# Mutating a minibinder against a SnoaL-like protein

The starting design is a 90-residue helical minibinder that rests its second and third helices against a SnoaL-like protein from Microbacterium agarici.

Target sequence: MEINLPSDCGNAPRTIIVGEFVAKWAQGESDAVAEWLADEARWSIVGEGTHLGPRGSREAIPRITAERLDVLSIVAHGRFASCDGYLEAGTTRIAFSHVFRFAGASKSAKVAELRTYLVQTS

Starting design: MSAEQRRLLRQKKRILRKLRRVARNFERLIEQLEGEDEEKLREAKAEKAELMAHMAEFEAAPDSQMSESYLNDIEIHIAEYEEIIRRLQQ

Modelled complex:
């Protein structure tokens, strides 16, 4: 998979963590993604459903096997963060956005809430 | 070491002092909550533990990782900790 992360979002630990999270998510690595989820995490795929706990990663990884991930932005403010971009596989392009709330401020803090928006654009 | 890097490291030291002050404020809050509000007490203890972990990470971070974005991020978190303390004092 080709992975392109933005170069203009700074180097705060939260920003780095979101970049790692979205890369593993795009690769379909559900076990790696699950490690960031709190025991009581709520992961909503908007318009589809809500998944609870670390096992929710199995339901929330992309349904396509993407060849390319382009992350356009990563923004962090306190315990909140967001990112957006595109997944591509062949002629299929899916736009995504993730909105995170972390349970705490340290690097070891887990994701408590996550909302994901997916839009197929081709 | 550049003048910019020296400035960033001075800011890091100042921010560490702020974090230590917030930790002492959590200690006082915990003493005030003992025997008063069990749920708030649990939250205050959990938040202090998060602050201590966060402060340890920041203190250990290499000098080369210090940047405006990193330092601003910590300042935002300090404001959040202070807001949590104010809320739990109510």
């Amino acid at each position: 998979m080709e992975i392109n992360l933005p170069s203009d979002c700074g180097n705060a630990p939260r920003t780095i963590i979101v970049g790692e999270f979205v890369a593993k998510w795009a690769q379909g690595e559900s076990d790696a993604v699950a490690e960031w989820l709190a025991d009581e995490a709520r992961w909503s795929i908007v318009g589809e459903g809500t998944h609870l706990g670390p096992r929710g990663s199995r339901e929330a990884i992309p349904r396509i096997t993407a060849e390319r991930l382009d992350v356009l932005s990563i923004v962090a403010h306190g315990r909140f963060a967001s990112c957006d971009g595109y997944l591509e596989a062949g002629t299929t392009r899916i736009a995504f956005s993730h909105v995170f709330r972390f349970a705490g401020a340290s690097k070891s803090a887990k994701v408590a809430e996550l909302r994901t928006y997916l839009v197929q654009t081709s | 070491m550049s003048a910019e890097q020296r400035r960033l490291l001075r800011q890091k030291k100042r921010i560490l002092r702020k974090l230590r002050r917030v930790a002492r404020n959590f200690e006082r809050l915990i003493e005030q909550l003992e025997g008063e509000d069990e749920e708030k007490l649990r939250e205050a203890k959990a938040e202090k533990a998060e602050l201590m972990a966060h402060m340890a990470e920041f203190e250990a971070a290499p000098d080369s990782q210090m940047s405006e974005s990193y330092l601003n991020d910590i300042e935002i978190h300090i404001a959040e900790y202070e807001e949590i303390i104010r809320r739990l004092q109510q």

Every structure and outcome here is computed, and none is measured.

On binder helix 2, E50, H54 and E57 follow the target loop from G104 to K107. Binder E47 and E80 form salt bridges with target R79, while binder I76 and H77 lie along target residues 77 to 79. The binder's connecting loop and the start of helix 3 meet target N11, A12 and P13. Each trial mutates the working design, meaning the best binder so far.

## Trial 1

What follows from E to D at position 47 and Q to L at position 65?

Result: A large predicted loss, so neither mutation is kept. Binder E47 pairs with target R79, and binder Q65 hydrogen-bonds through its backbone to target N11. The variant cannot be placed reliably. Aspartate may be too short for the salt bridge, though either mutation could be responsible.

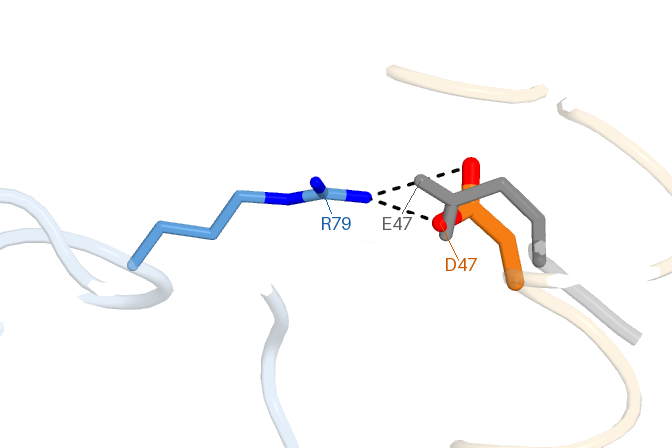
E to D at position 47 near target R79, with the old side chain gray, the new one orange and target residues blue. Here and below, any dashes link polar atoms that lie close in one sampled model; some don't hold up in repeat predictions, and the text doesn't count them.

## Trial 2

What does A to K at position 53 do?

Result: It is expected to help, and K53 joins the working design. On helix 2, alanine only grazes target S106, while lysine brushes both S106 and S108. Such light contact does little to explain the gain.

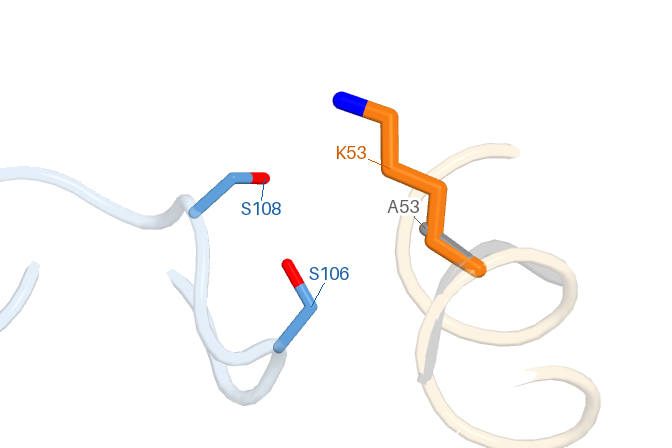
A to K at position 53, with target S106 and S108.

## Trial 3

How does E to K at position 50 fare?

Result: It is expected to hurt badly and is dropped. Binder E50 lies against target G104 and hydrogen-bonds to the backbone of A105 and S106, as well as the S106 side chain. With lysine, no dependable binding arrangement emerges. The loop probably needs a hydrogen-bond acceptor here, which lysine's side chain cannot supply.

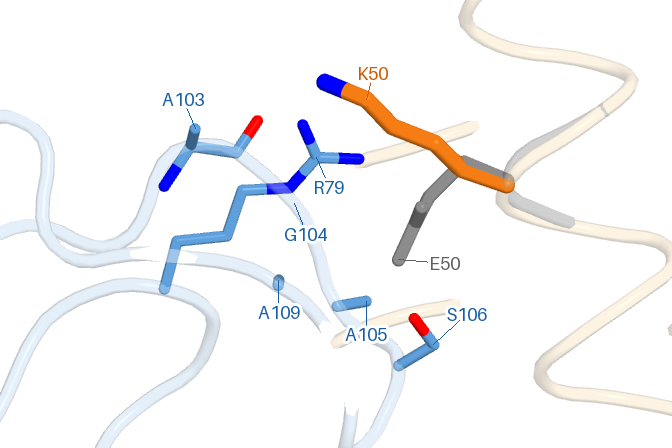
E to K at position 50, overlaid on the earlier pose, with target R79 and A103 to S106.

## Trial 4

What about E to D at position 50 with R to A at position 86?

Result: A predicted gain, and both are carried forward. Binder D50 keeps glutamate's hydrogen bonds to the target loop, perhaps with less flexibility to give up. Position 86, on helix 3, has no lasting target contact either way, and binder H77 loses its bond to the target G78 backbone. Neither mutation can be credited alone.

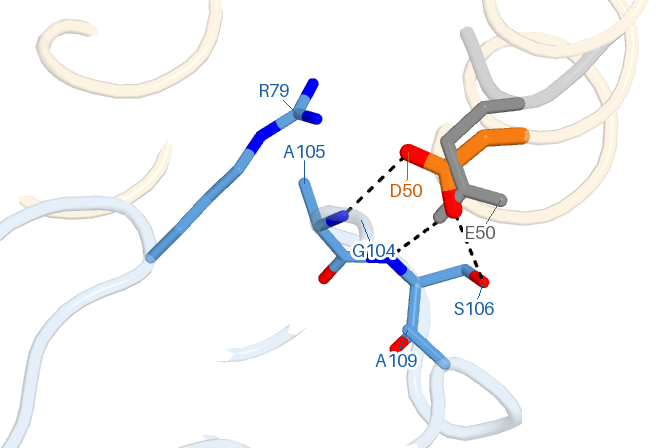
E to D at position 50, with target G104, A105 and S106.

## Trial 5

What comes of D to Y at position 50 and H to L at position 54?

Result: The predicted loss is large, and the working design stands. Binder Y50 rests against target A103 and G104 but makes none of aspartate's hydrogen bonds. Binder L54 touches target A105, where histidine also reaches S106. The missing bonds are a likely cause, although the two effects are not separated.

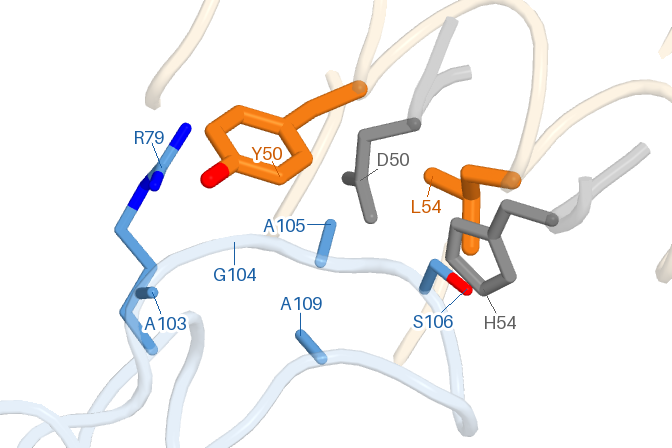
D to Y at position 50 and H to L at position 54, with target A103 to S106.

## Trial 6

How do Q to M at position 65, D to L at position 73 and E to Q at position 80 combine?

Result: They are expected to hurt greatly, and none is kept. The original residues meet target N11, A12 and G78 to R79, respectively, while the variant has no reliable placement. Neutral glutamine cannot preserve binder E80's salt bridge to target R79, which may contribute.

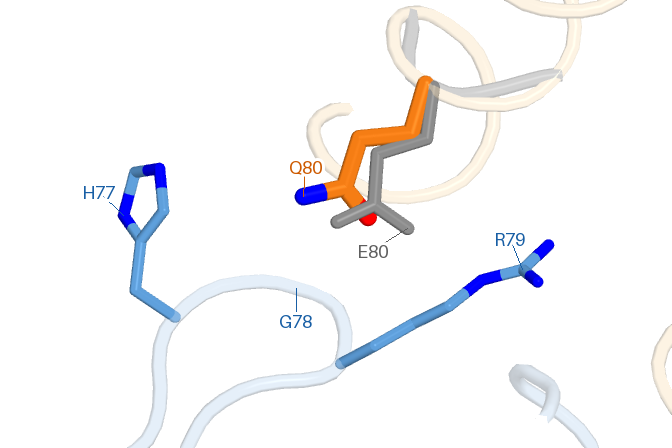
E to Q at position 80, overlaid on the earlier pose, with target H77, G78 and R79.

## Trial 7

What is the effect of Y to L at position 70 with E to D at position 80?

Result: Little predicted change, so the working design stays. Binder L70 gives up tyrosine's packing against target P13. Binder D80 only skims target G78 and R79, without glutamate's salt bridge or hydrogen bond, and bonds to target N11 also disappear. The contacts do not explain why this costs so little.

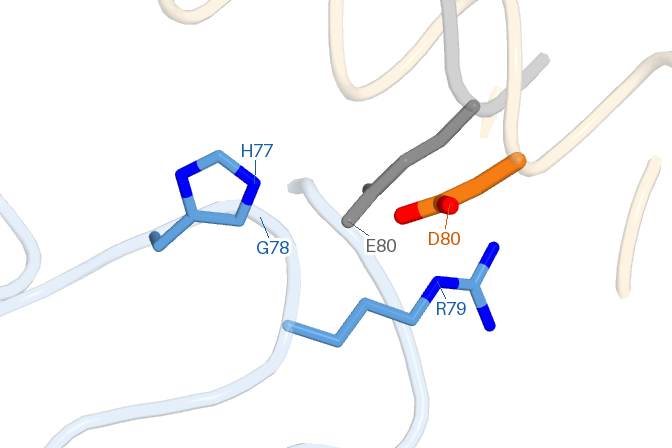
E to D at position 80, with target H77, G78 and R79.

## Trial 8

What happens with A to E at position 49, H to F at position 54 and H to G at position 77?

Result: The set is expected to help, and all three are adopted. Position 49 has no steady target contact before or after. Binder F54 covers target A105 and S106 as histidine does, with a more hydrophobic ring. Binder G77 gives up packing against target G78, R79 and A105, while binder Y81 now reaches A105, possibly using the vacated space. Bonds from binder Q65, S67 and S69 to target N11 are lost. Aromatic packing may outweigh those losses, but no mutation is tested alone.

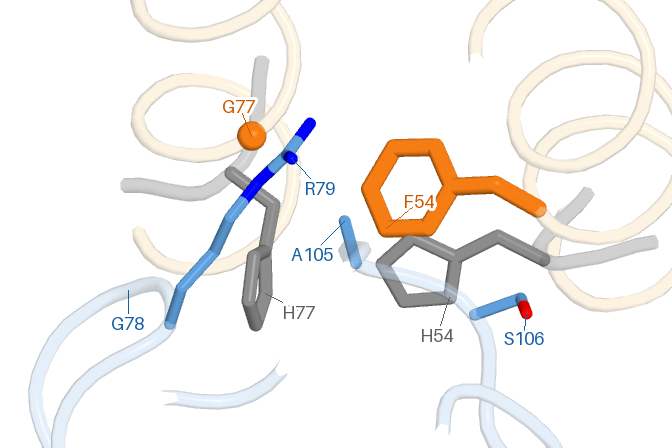
H to F at position 54 and H to G at position 77, with target G78, R79, A105 and S106.

## Trial 9

What about D to E at position 50 and E to D at position 57?

Result: A predicted loss, and both are set aside. Binder E50 still bonds to the target S106 side chain but loses the backbone bonds to A105 and S106. Binder D57 holds target K107 and leaves S106. Binder Y81 gains a bond to the target A105 backbone, yet the longer acid at position 50 seems to fit less well.

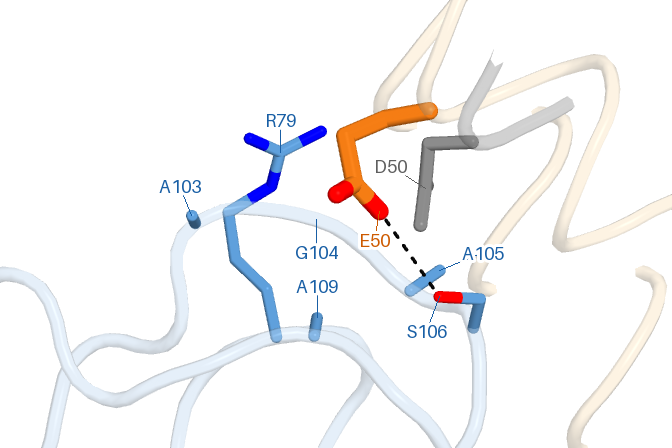
D to E at position 50, with target R79 and A103 to S106.

## Trial 10

What does E to D at position 57 do alone?

Result: The prediction is about level, so E57 remains. Aspartate keeps the packing and backbone bond to target K107 but loses S106. Elsewhere, binder D50 gains a salt bridge to target R79, and binder Q65 and S67 regain target N11. This points to position 50 as the source of the loss in trial 9.

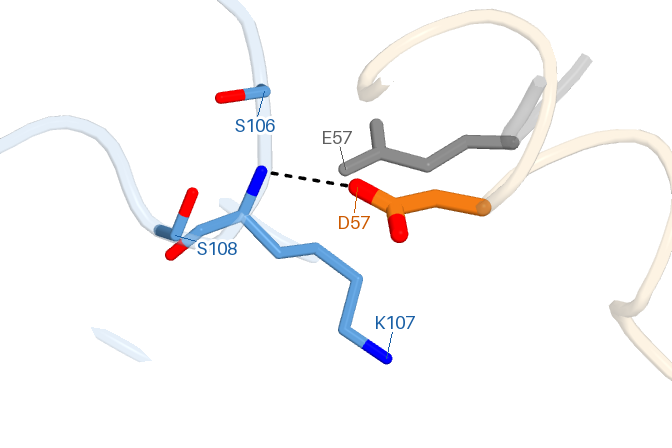
E to D at position 57, with target S106, K107 and S108.

## Trial 11

How does the binder take F to D at position 54 with E to D at position 80?

Result: A large predicted loss rules the pair out. Binder F54 covers target A105 and S106, and binder E80 pairs with target R79. The variant's placement is uncertain. Since D80 is tolerated in trial 7, suspicion falls on exchanging the ring at position 54 for a small, charged group.

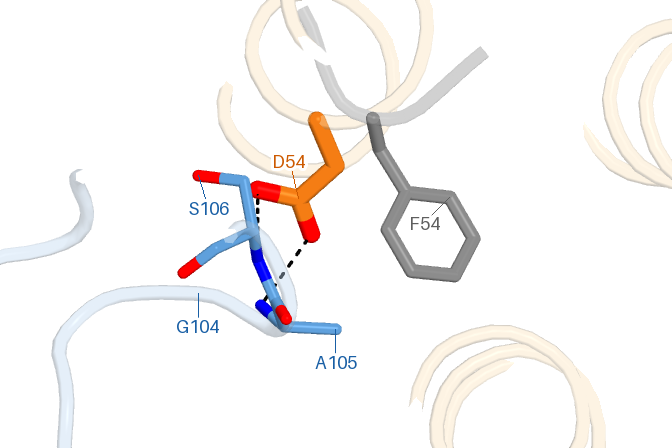
F to D at position 54, with target G104, A105 and S106.

## Trial 12

What follows from D to E at position 50, E to Y at position 57 and I to Y at position 76?

Result: These are expected to hurt severely and are discarded. The original acids bond to the target's A105 to K107 backbone, and binder I76 leans on target H77. The variant yields no trustworthy contacts. Bulky tyrosines may fit poorly, compounding the longer acid at position 50.

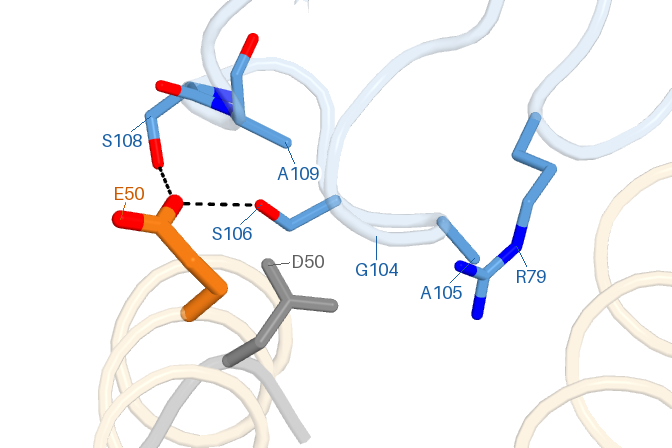
D to E at position 50, with target R79 and G104 to S106.

## Trial 13

What if E to D at position 57 accompanies S to D at position 69?

Result: A predicted gain brings both into the working design. Binder D57 again holds target K107 and releases S106. Early in helix 3, where serine has no stable contact, D69 hydrogen-bonds to the backbone of target N11 and A12. Binder Q65 and S67 bond to N11 again, and binder Y70 meets target P13. As D57 alone is neutral, the gain probably depends on D69, whose carboxylate suits backbone NH groups.

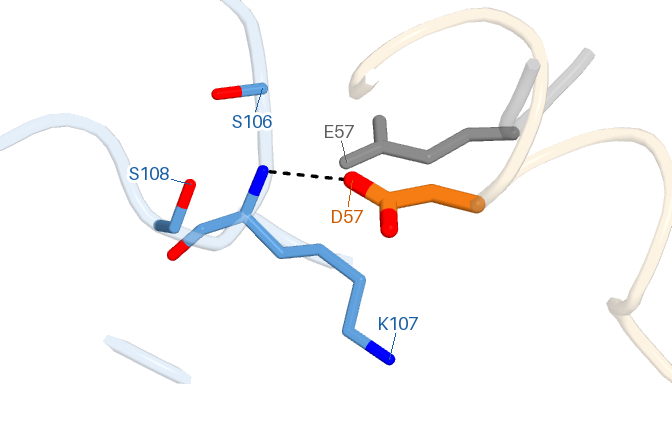
E to D at position 57, beside target S106 to S108.

## Trial 14

What comes of D to L at position 50, Q to M at position 65 and Y to K at position 70?

Result: The predicted loss is large, and nothing is kept. The binder sits differently, with L50 against target D84, M65 against target Q120 and S122, and K70 grazing target G47 and L118. These replace contacts with the target's G104 to S106, N11 and P13. Leucine cannot reproduce aspartate's hydrogen bonds, which may release an anchor.

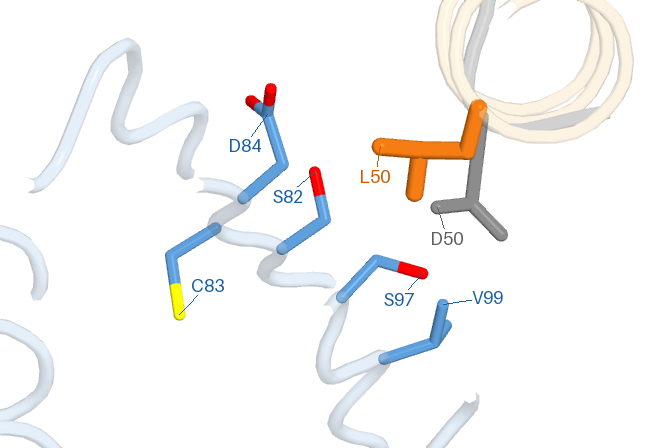
D to L at position 50, with the old binder overlaid on the new pose near target S82, C83 and D84.

## Trial 15

How do Q to M at position 5 and D to E at position 57 fare?

Result: They are expected to hurt, so the working design holds. Position 5, on helix 1, makes no sustained target contact in either form. Binder E57 adds packing against target S106, but binder Q65, S67 and D69 lose their bonds to target N11. With D69 present, the shorter acid may let both patches engage together, though an effect of M5 is not excluded.

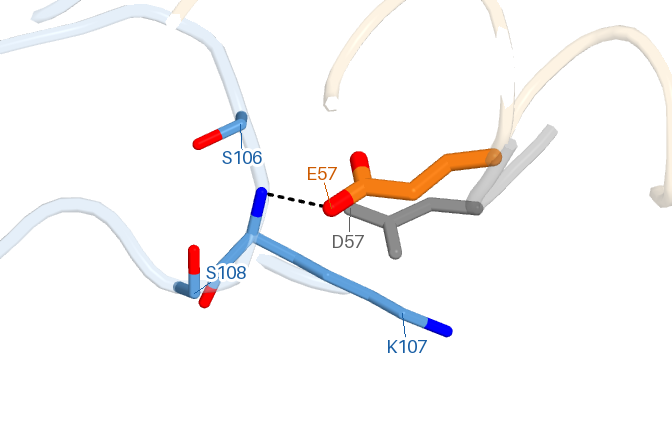
D to E at position 57, with target S106, K107 and S108.

## Trial 16

What about E to D at position 47 with Y to A at position 70?

Result: A large predicted loss, and both are rejected. Binder E47 pairs with target R79 and binder Y70 rests on target P13, whereas the variant finds no convincing fit. Losing the P13 contact is tolerated in trial 7, and D47 also features in trial 1, so the shortened acid is the likelier cause.

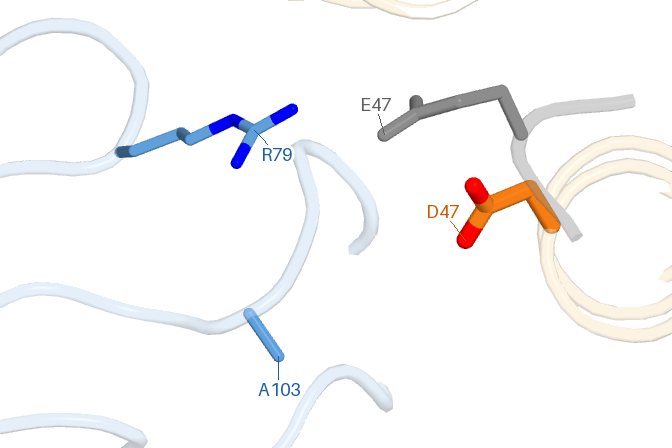
E to D at position 47, with target R79 and A103.

## Trial 17

What is the effect of D to E at position 57 with D to Q at position 69?

Result: The pair gives a predicted loss, and both aspartates stay. Binder E57 again adds contact with target S106. Binder Q69 bonds to the backbone of target C9 and N11 instead of N11 and A12. A longer, neutral side chain may suit this site less, but E57 could also account for the loss.

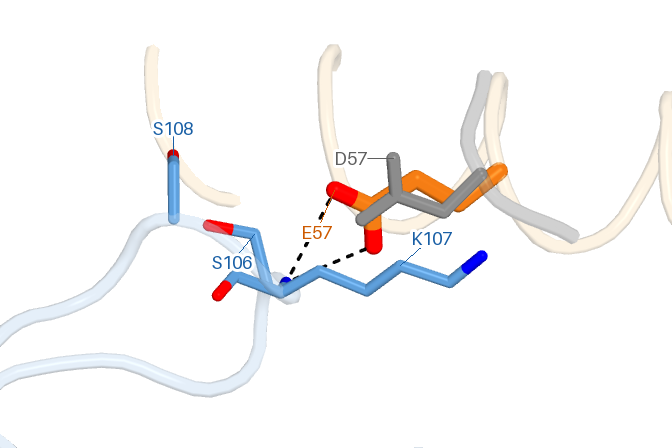
D to E at position 57, beside target S106 to S108.

## Trial 18

What happens with D to E at position 50, D to M at position 57 and I to A at position 76?

Result: They are expected to hurt greatly, and none is retained. The variant cannot be positioned with confidence. Methionine lacks the carboxylate that bonds to target K107, alanine offers target H77 less surface, and glutamate may disturb the bonds to target A105 and S106. Any of these could contribute.

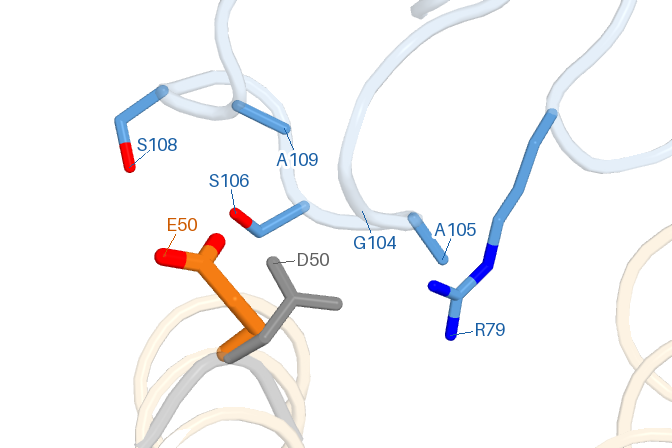
D to E at position 50, overlaid on the earlier pose, with target R79 and G104 to S106.

## The final design

The best design comes from trial 13, with a large predicted gain over the start and a confidently modelled interface. Its new residues are E49, D50, K53, F54, D57, D69, G77 and A86.

Final sequence: MSAEQRRLLRQKKRILRKLRRVARNFERLIEQLEGEDEEKLREAKAEKEDLMKFMADFEAAPDSQMSEDYLNDIEIGIAEYEEIIARLQQ

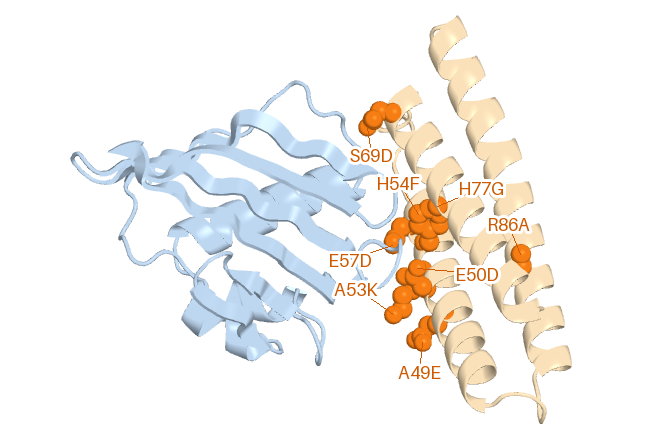
The final complex, with the target pale blue, the binder pale orange and side chains that differ from the start as orange spheres.

## What does this target want from a binder?

The predictions favor short acids that hydrogen-bond to the target's loop backbone: binder D50 at target A105 and S106, and binder D69 at target N11 and A12, accompanied by binder D57 at target K107. They also favor binder glutamates at positions 47 and 80 around target R79, with length apparently mattering more at 47. Hydrophobic packing completes the modelled interface, with binder F54 and Y81 on target A105, binder I76 on target H77, and the seemingly more dispensable binder Y70 on target P13.

The clearest thing to avoid is lysine at binder position 50. The predictions also disfavor tyrosine or leucine there, a return to glutamate, and aspartate at position 47 or 54, though those warnings rest on combined mutations.